The chemical problem at this site is to satisfy charged, greasy and backbone groups all at once. The target, an AMP-dependent ligase C-terminal domain-containing protein from Alphaproteobacteria, presents a helix bearing both acidic and hydrophobic side chains, alongside a strand and loops. The binder is a nanobody. All structures and binding effects here are a prediction model's plausible guesses, not measurements.

Target: MRVSEFEQAVLDKEEVVIRIRAPLATVLDDYDYERQASSSTSVTDWLENRILPKLKGSQVAVVDGNGQAPHGRTKLATLRATYER

Starting nanobody: QVQLQESGGGLVQAGGSLRLSCAASGTDSRPNYMGWYRQAPGKERELVAGITYRGIAFYADSVKSRFTISRDNAKNTVYLQMNSLKPEDTAVYYCAAQLYRGALEQYWGQGTQVTVSS

The two are predicted to dock like this:
């Protein structure tokens, strides 16, 4: 899938915003997980398990509801809550 | 300062094997991702293989089934086992690591030459 489609798939599944730094023509693996990642996992554990393996070495940032990068140990529950305000 | 030191490159005949190593130092933080890239003369640098701290590996289609990436998290070291080498695999191989420092930041090694003769 294209970068923008991948970013949207992550938002739809995980309720988390990411921004991938890659050339426009970059094709990524599909983000095809059946279930949302556990709310108790950390940002860095989530990235290592689900995101980084599909980016083909491209860089990525996570953006919280305040436009800020979360700490790597932040739980997805906390991160997701930042978007509701 | 994060430093990446590659080793294991050299000259090998087609069909042969090489094992590359790369150790990360100069940081207390774990590398969230480590990988290998290569660049042949006149070509752009391309991904060869990558592995996350959790041990999830991925490969370029051109090397899939011939190359194996692994890592030793206690040593912050990544390995690339390259089997059934072809002349097309001739390139400078670069180690890379990504570390989370508010965002994922990428670091590069100096590269090691791999030359595959026919």
């Amino acid at each position: 899938m294209r970068v923008s489609e991948f970013e949207q798939a992550v938002l739809d599944k995980e309720e988390v915003v990411i921004r991938i730094r890659a050339p426009l023509a970059t094709v990524l693996d599909d983000y095809d997980y059946e279930r949302q990642a556990s709310s108790s996992t950390s940002v860095t554990d989530w990235l290592e398990n689900r995101i980084l393996p599909k980016l083909k070495g491209s860089q990525v940032a996570v953006v919280d509801g305040n436009g800020q990068a979360p700490h790597g140990r932040t739980k997805l529950a906390t991160l997701r809550a930042t978007y509701e305000r | 300062q994060v430093q990446l030191q590659e080793s294991g490159g050299g000259l090998v005949q087609a069909g042969g094997s090489l094992r590359l190593s790369c150790a990360a130092s100069g940081t207390d933080s774990r590398p969230n991702y480590m990988g290998w890239y290569r660049q042949a003369p006149g070509k752009e640098r391309e991904l060869v293989a990558g592995i996350t701290y959790r041990g999830i590996a991925f490969y370029a289609d051109s090397v899939k089934s011939r190359f194996t990436i692994s890592r030793d998290n206690a040593k912050n070291t990544v390995y690339l086992q390259m089997n059934s080498l072809k002349p097309e695999d001739t390139a400078v191989y670069y180690c890379a690591a990504q570390l989370y420092r508010g965002a994922l930041e990428q670091y590069w090694g100096q590269g090691t030459q791999v030359t595959v003769s026919s």

Numbering runs sequentially along each chain, not by an antibody scheme. Each round modifies the parent, meaning the best design so far.

## Round 1: T52V + Y100T

This pair is predicted to destabilize the complex severely, leaving no reliable pose. In the parent, CDR2's Thr52 hydrogen-bonds to the backbone of target Glu48, while CDR3's Tyr100 lies against target Val43, Thr44 and Leu47 and bonds to the Pro70 backbone. Valine lacks a hydroxyl and threonine lacks tyrosine's reach, so either replacement could be responsible.

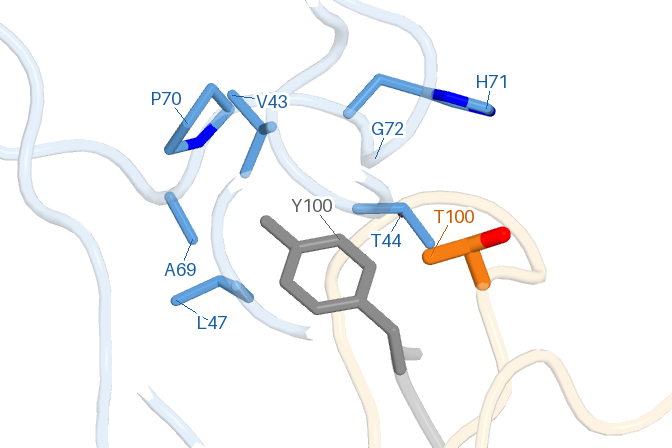
Y100T near target Val43, Leu47 and Pro70, with the old side chain gray, the new one orange and target residues blue. These views use one predicted model apiece and draw its polar contacts as dashes; only those that persist from model to model count as bonds in the text.

## Round 2: Y100L + E105Q

The variant comes out far behind in the prediction and cannot be placed with confidence. Binder Glu105 only grazes target Gln59, so suspicion falls on position 100, where leucine is greasy but offers neither ring nor hydroxyl.

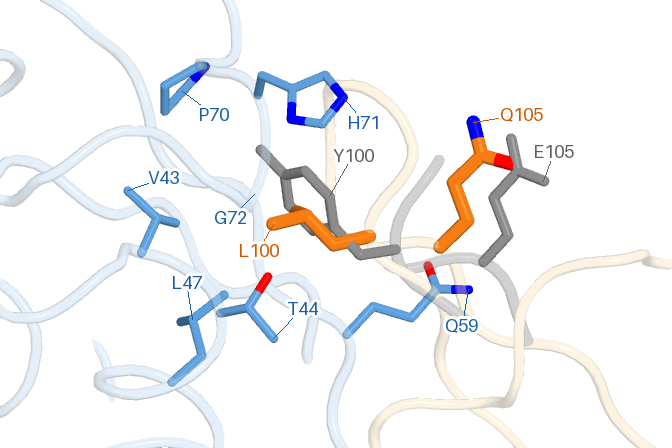
Y100L + E105Q with target Val43, Leu47, Gln59 and Pro70.

## Round 3: R30Q + Y100F

Strong destabilization is predicted, with no dependable binding geometry. CDR1's Arg30 forms salt bridges with target Asp45 and Glu48, which neutral glutamine cannot reproduce. Phenylalanine keeps the ring but presumably forfeits the bond to target Pro70.

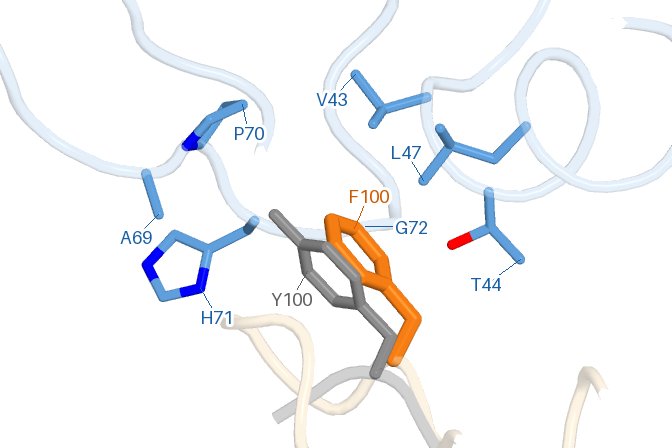
Y100F among target Val43, Thr44, Leu47 and Pro70.

## Round 4: Y33F + T52L

The prediction puts this design far behind. Binder Phe33 rests on target Gly57, and the new leucine still touches target Leu52 and Pro53, but Thr52's bond to the target Glu48 backbone is gone. Binder Arg54 and Ile56 also lose target Asn49, and framework Leu47 loses target Lys56, suggesting that the bulkier leucine displaces its neighbours.

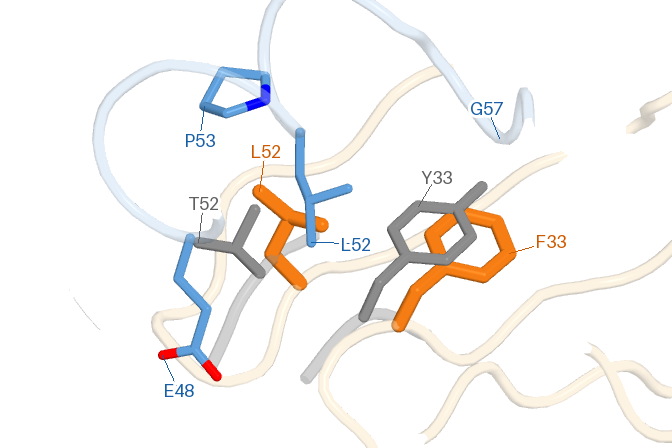
Y33F + T52L beside target Glu48, Leu52, Pro53 and Gly57.

## Round 5: Y33W + F58L

These replacements are predicted to stabilize the complex, and both enter the parent. Where binder Tyr33 only brushes target Leu52 and Gly57, the larger tryptophan settles against them. Binder Leu58 keeps phenylalanine's contacts with target Pro53 and Lys56.

CDR3 gains too: Ala103 meets target Ala61, and Leu104 touches target Val60 and pairs with it backbone to backbone. Better filling by tryptophan may help seat that loop, though neither replacement is tested alone.

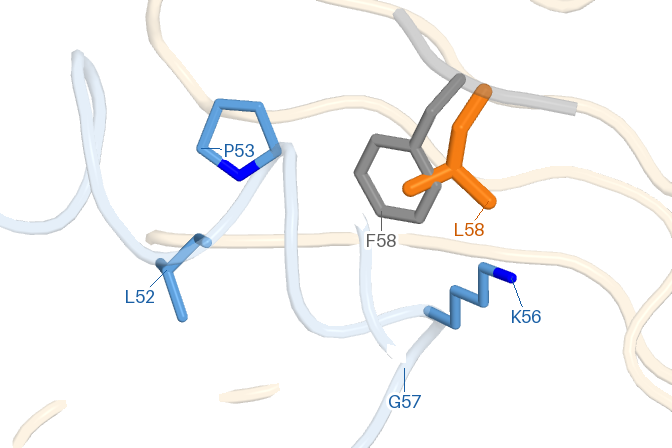
F58L with target Leu52, Pro53, Lys56 and Gly57.

## Round 6: Q98H + Y100F

Against the new parent, this pair falls far behind in the prediction, its placement uncertain. Binder Gln98 and Tyr100 hydrogen-bond to the target backbone at Gly57 and Pro70, respectively. Histidine's different geometry and phenylalanine's missing hydroxyl could compromise both anchors.

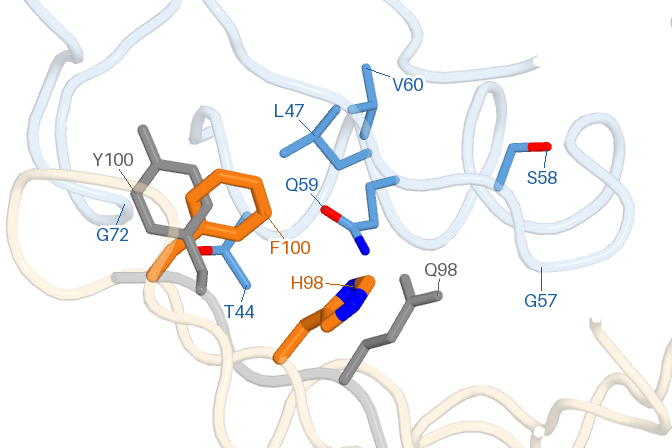
Q98H + Y100F near target Thr44, Leu47, Gly57 and Gln59.

## Round 7: R30E + Y100W

The complex is predicted to be much less stable, and no convincing pose emerges. Binder Glu30 would face the target's Asp45 and Glu48, likely turning attraction into repulsion. Tryptophan may also fit poorly where tyrosine sits.

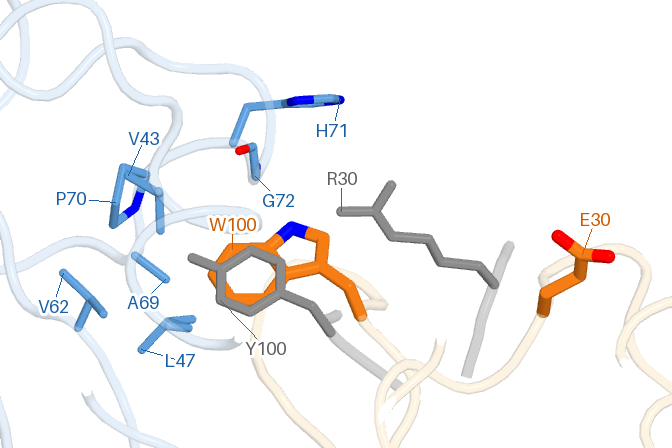
R30E + Y100W with target Val43, Leu47, Val62 and Pro70.

## Round 8: N32L + Y100F

This combination trails by a wide margin in the prediction, without a trustworthy structure. Binder Asn32 hydrogen-bonds to target Glu48, and leucine would put hydrocarbon beside that acid. The tyrosine hydroxyl goes too, so the two costs cannot be separated.

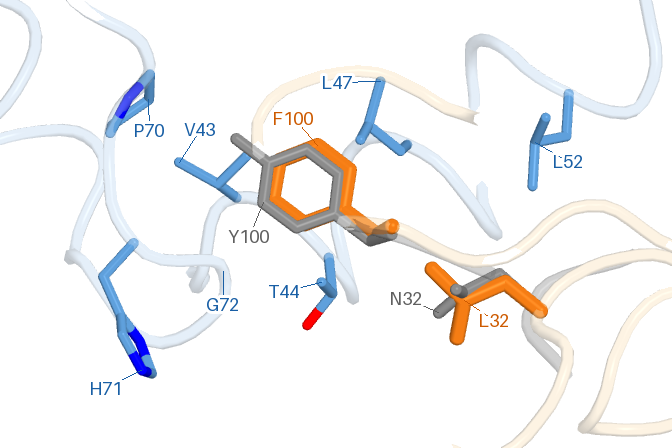
N32L + Y100F beside target Thr44, Leu47, Leu52 and Pro70.

## Round 9: A103L + Q106N

Together these are predicted to destabilize the complex greatly, and the pose is unresolved. Binder Ala103 sits against target Ala61, where leucine may be too large. Shortening binder Gln106 could also pull it away from target Gln59.

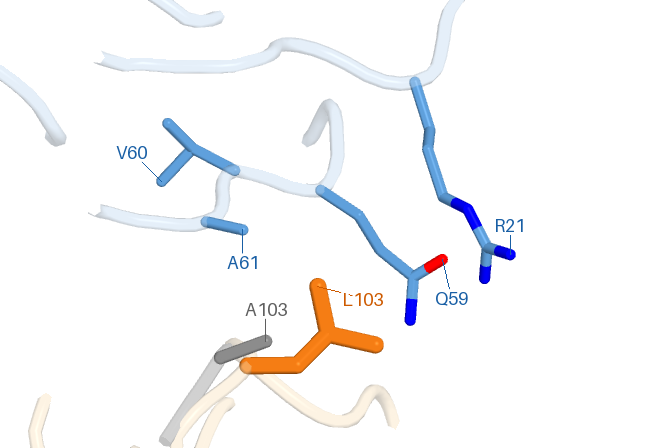
A103L near target Arg21, Gln59, Val60 and Ala61.

## Round 10: Y100R + A103Y

The design lands far behind in the prediction, with no credible docking. Arginine would bring charge to the largely nonpolar patch around target Val43 and Leu47, while tyrosine at binder position 103 might crowd target Ala61.

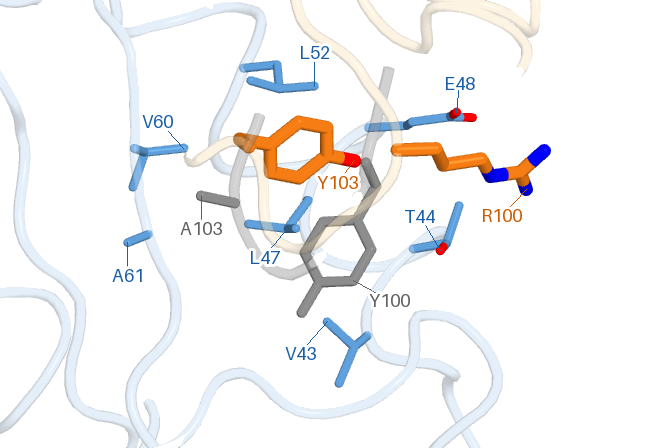
Y100R + A103Y with target Val43, Leu47, Glu48 and Ala61.

## Round 11: R54S + I56K

A large loss of stability is predicted, and the binder's position becomes unclear. In the parent, Arg54 forms a salt bridge with target Asp45, and Ile56 lies against target Asn49 and Pro53. Serine cannot supply that bridge, and lysine probably substitutes poorly for a compact hydrophobe.

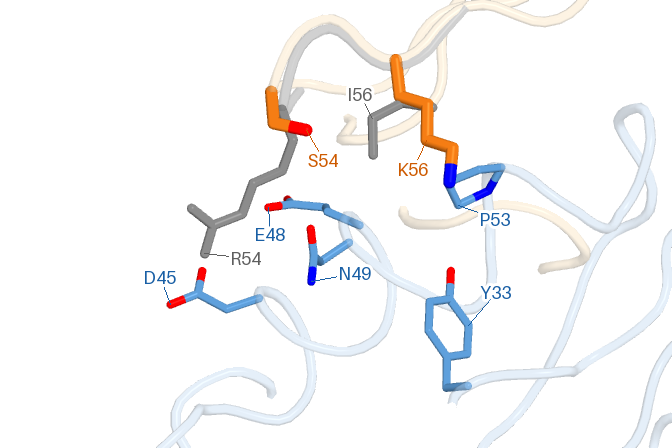
R54S + I56K laid onto the parent's pose, near target Asp45, Glu48, Asn49 and Pro53.

## Round 12: I56V + L104W

This variant comes out far behind, and the prediction settles on no firm arrangement. Binder Leu104 nestles against target Leu52 and Val60 while making backbone hydrogen bonds along the strand. Tryptophan could pry that pairing apart, and valine would trim the CDR2 packing surface.

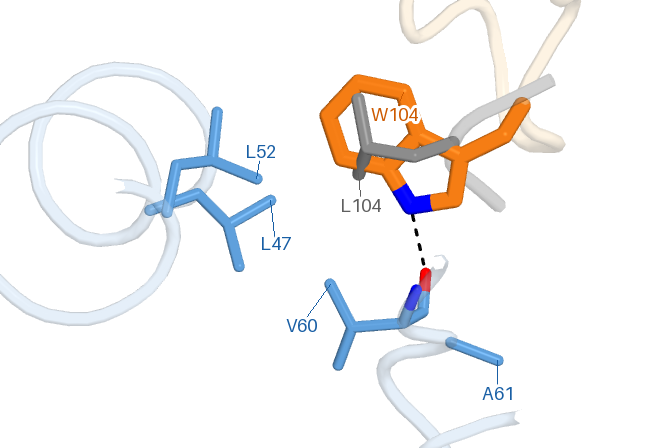
L104W among target Leu47, Leu52, Val60 and Ala61.

## Round 13: A103Y + L104I

The pair is predicted to destabilize the complex heavily, leaving its geometry in doubt. Both positions meet the target strand at Val60 and Ala61. Tyrosine adds bulk and isoleucine moves a branch next to the backbone, and either might disturb the pairing.

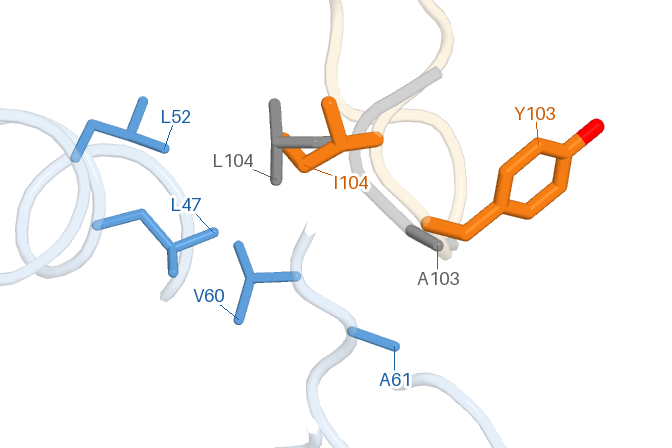
A103Y + L104I beside target Leu52, Val60 and Ala61.

## Round 14: Y53R + Y100S

In the prediction this design drops far below the parent and has no reliable orientation. Binder Tyr53 leans on target Glu48, so arginine looks electrostatically reasonable. Any benefit may be hidden by serine, which is too small to cover the surface that binder Tyr100 occupies.

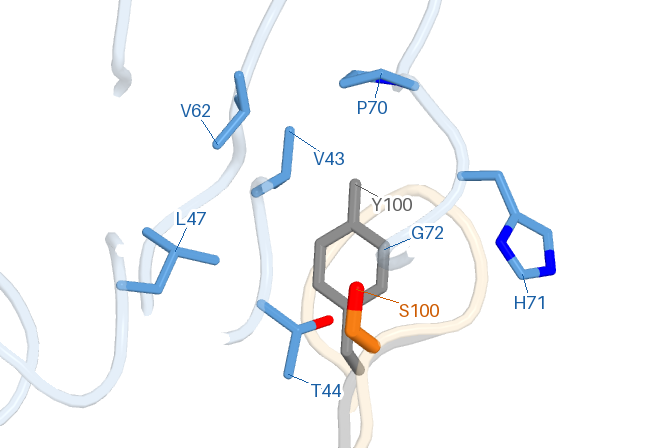
Y100S with target Val43, Thr44, Leu47 and Pro70.

## Round 15: R54K + L58T

This pair comes out ahead in the prediction and is carried forward. Binder Lys54 preserves the salt bridge to target Asp45 and the contacts with Glu48 and Asn49, and now also packs against Asp45. Binder Thr58 keeps target Pro53 but releases Lys56. Lysine may fit the helix more closely, though these small contact changes do not clearly explain the gain.

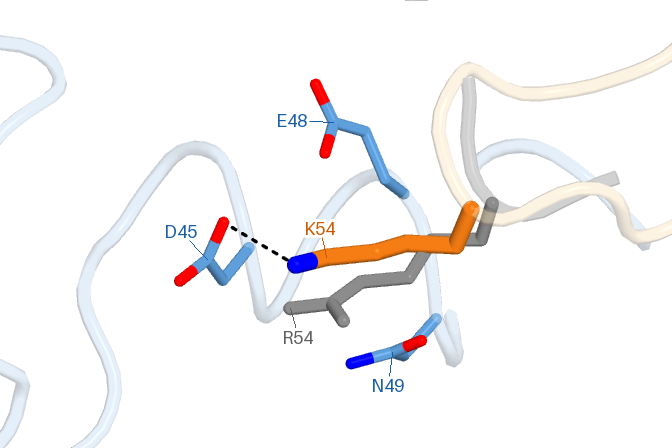
R54K beside target Asp45, Glu48 and Asn49.

## Round 16: S29D + R30K

These replacements are predicted to destabilize the complex sharply. Binder Lys30 makes no lasting contact, so arginine's bridges to target Asp45 and Glu48 vanish. Binder Thr52 loses its backbone bond to target Glu48, and Tyr53 its packing there. Binder position 29 has no stable contact before or after, though aspartate may be unwelcome near an acidic helix.

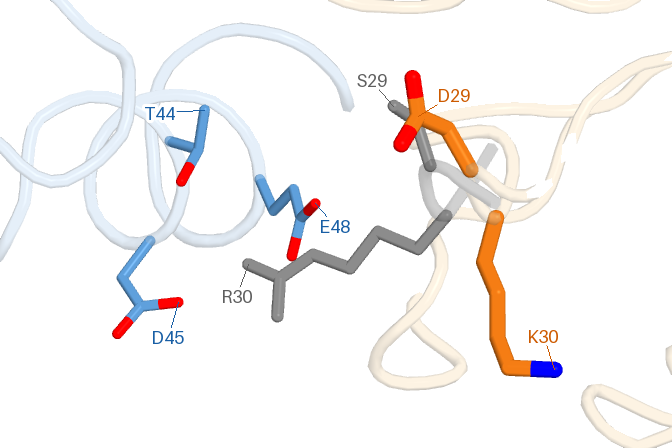
S29D + R30K near target Thr44, Asp45 and Glu48.

## Round 17: R30K + A103G

The variant comes out behind in the prediction, though less dramatically. Binder Gly103 gives up target Ala61, Lys30 again fails to engage, and the same Thr52 and Tyr53 contacts disappear. The repetition suggests that arginine's longer reach and forked head help hold the binder against the helix.

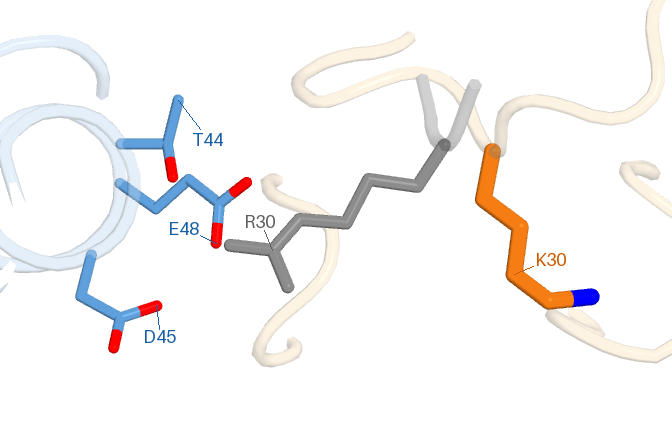
R30K with target Thr44, Asp45 and Glu48.

## Round 18: T52L + K54N

Major destabilization is predicted, with no well-defined pose. Leucine removes the hydroxyl that probably bonds to the target Glu48 backbone, and asparagine removes the charge paired with target Asp45.

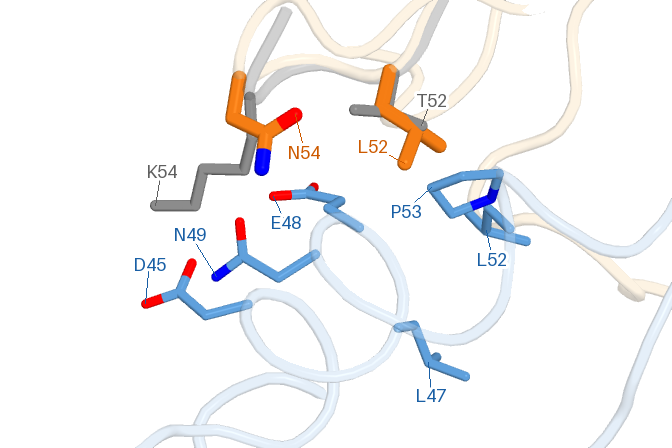
T52L + K54N laid onto the parent's pose, near target Asp45, Glu48, Leu52 and Pro53.

## What the target wants

The best design is the one from round 15, carrying Y33W + R54K + F58T relative to the start, and it comes out far ahead of that start in the prediction.

Final nanobody: QVQLQESGGGLVQAGGSLRLSCAASGTDSRPNWMGWYRQAPGKERELVAGITYKGIATYADSVKSRFTISRDNAKNTVYLQMNSLKPEDTAVYYCAAQLYRGALEQYWGQGTQVTVSS

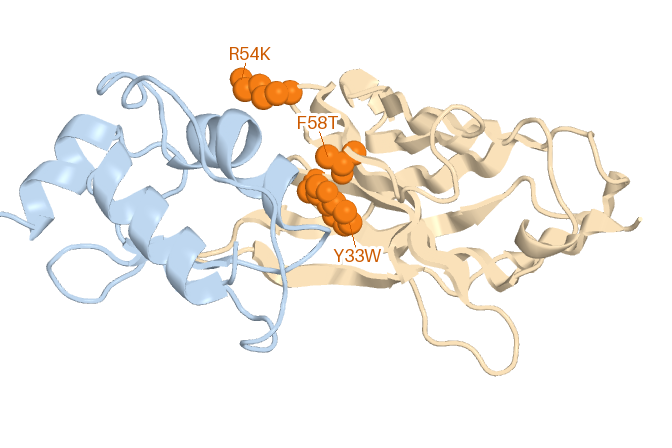
The final complex, with the target pale blue, the binder pale orange and side chains that differ from the start as orange spheres.

Because replacements always come in pairs, preferences at single positions are inferences. Facing the target's Asp45 and Glu48, the predictions favor arginine at binder position 30 and a positive side chain at 54, supported by hydrogen bonds from Asn32 and Thr52. Around target Leu52 and Pro53, they favor tryptophan at binder position 33 and isoleucine at 56, while 58 needs no aromatic ring.

In CDR3, they favor Tyr100, which combines hydrophobic packing with a bond to the target backbone, and Gln98 as another backbone anchor. A small Ala103 and a leucine at 104 suit the target strand.

The predictions argue against removing positive charge opposite the acids, assuming lysine can always stand in for arginine, trading hydrogen-bonding groups for hydrocarbon, and adding bulk at binder positions 52, 103 or 104.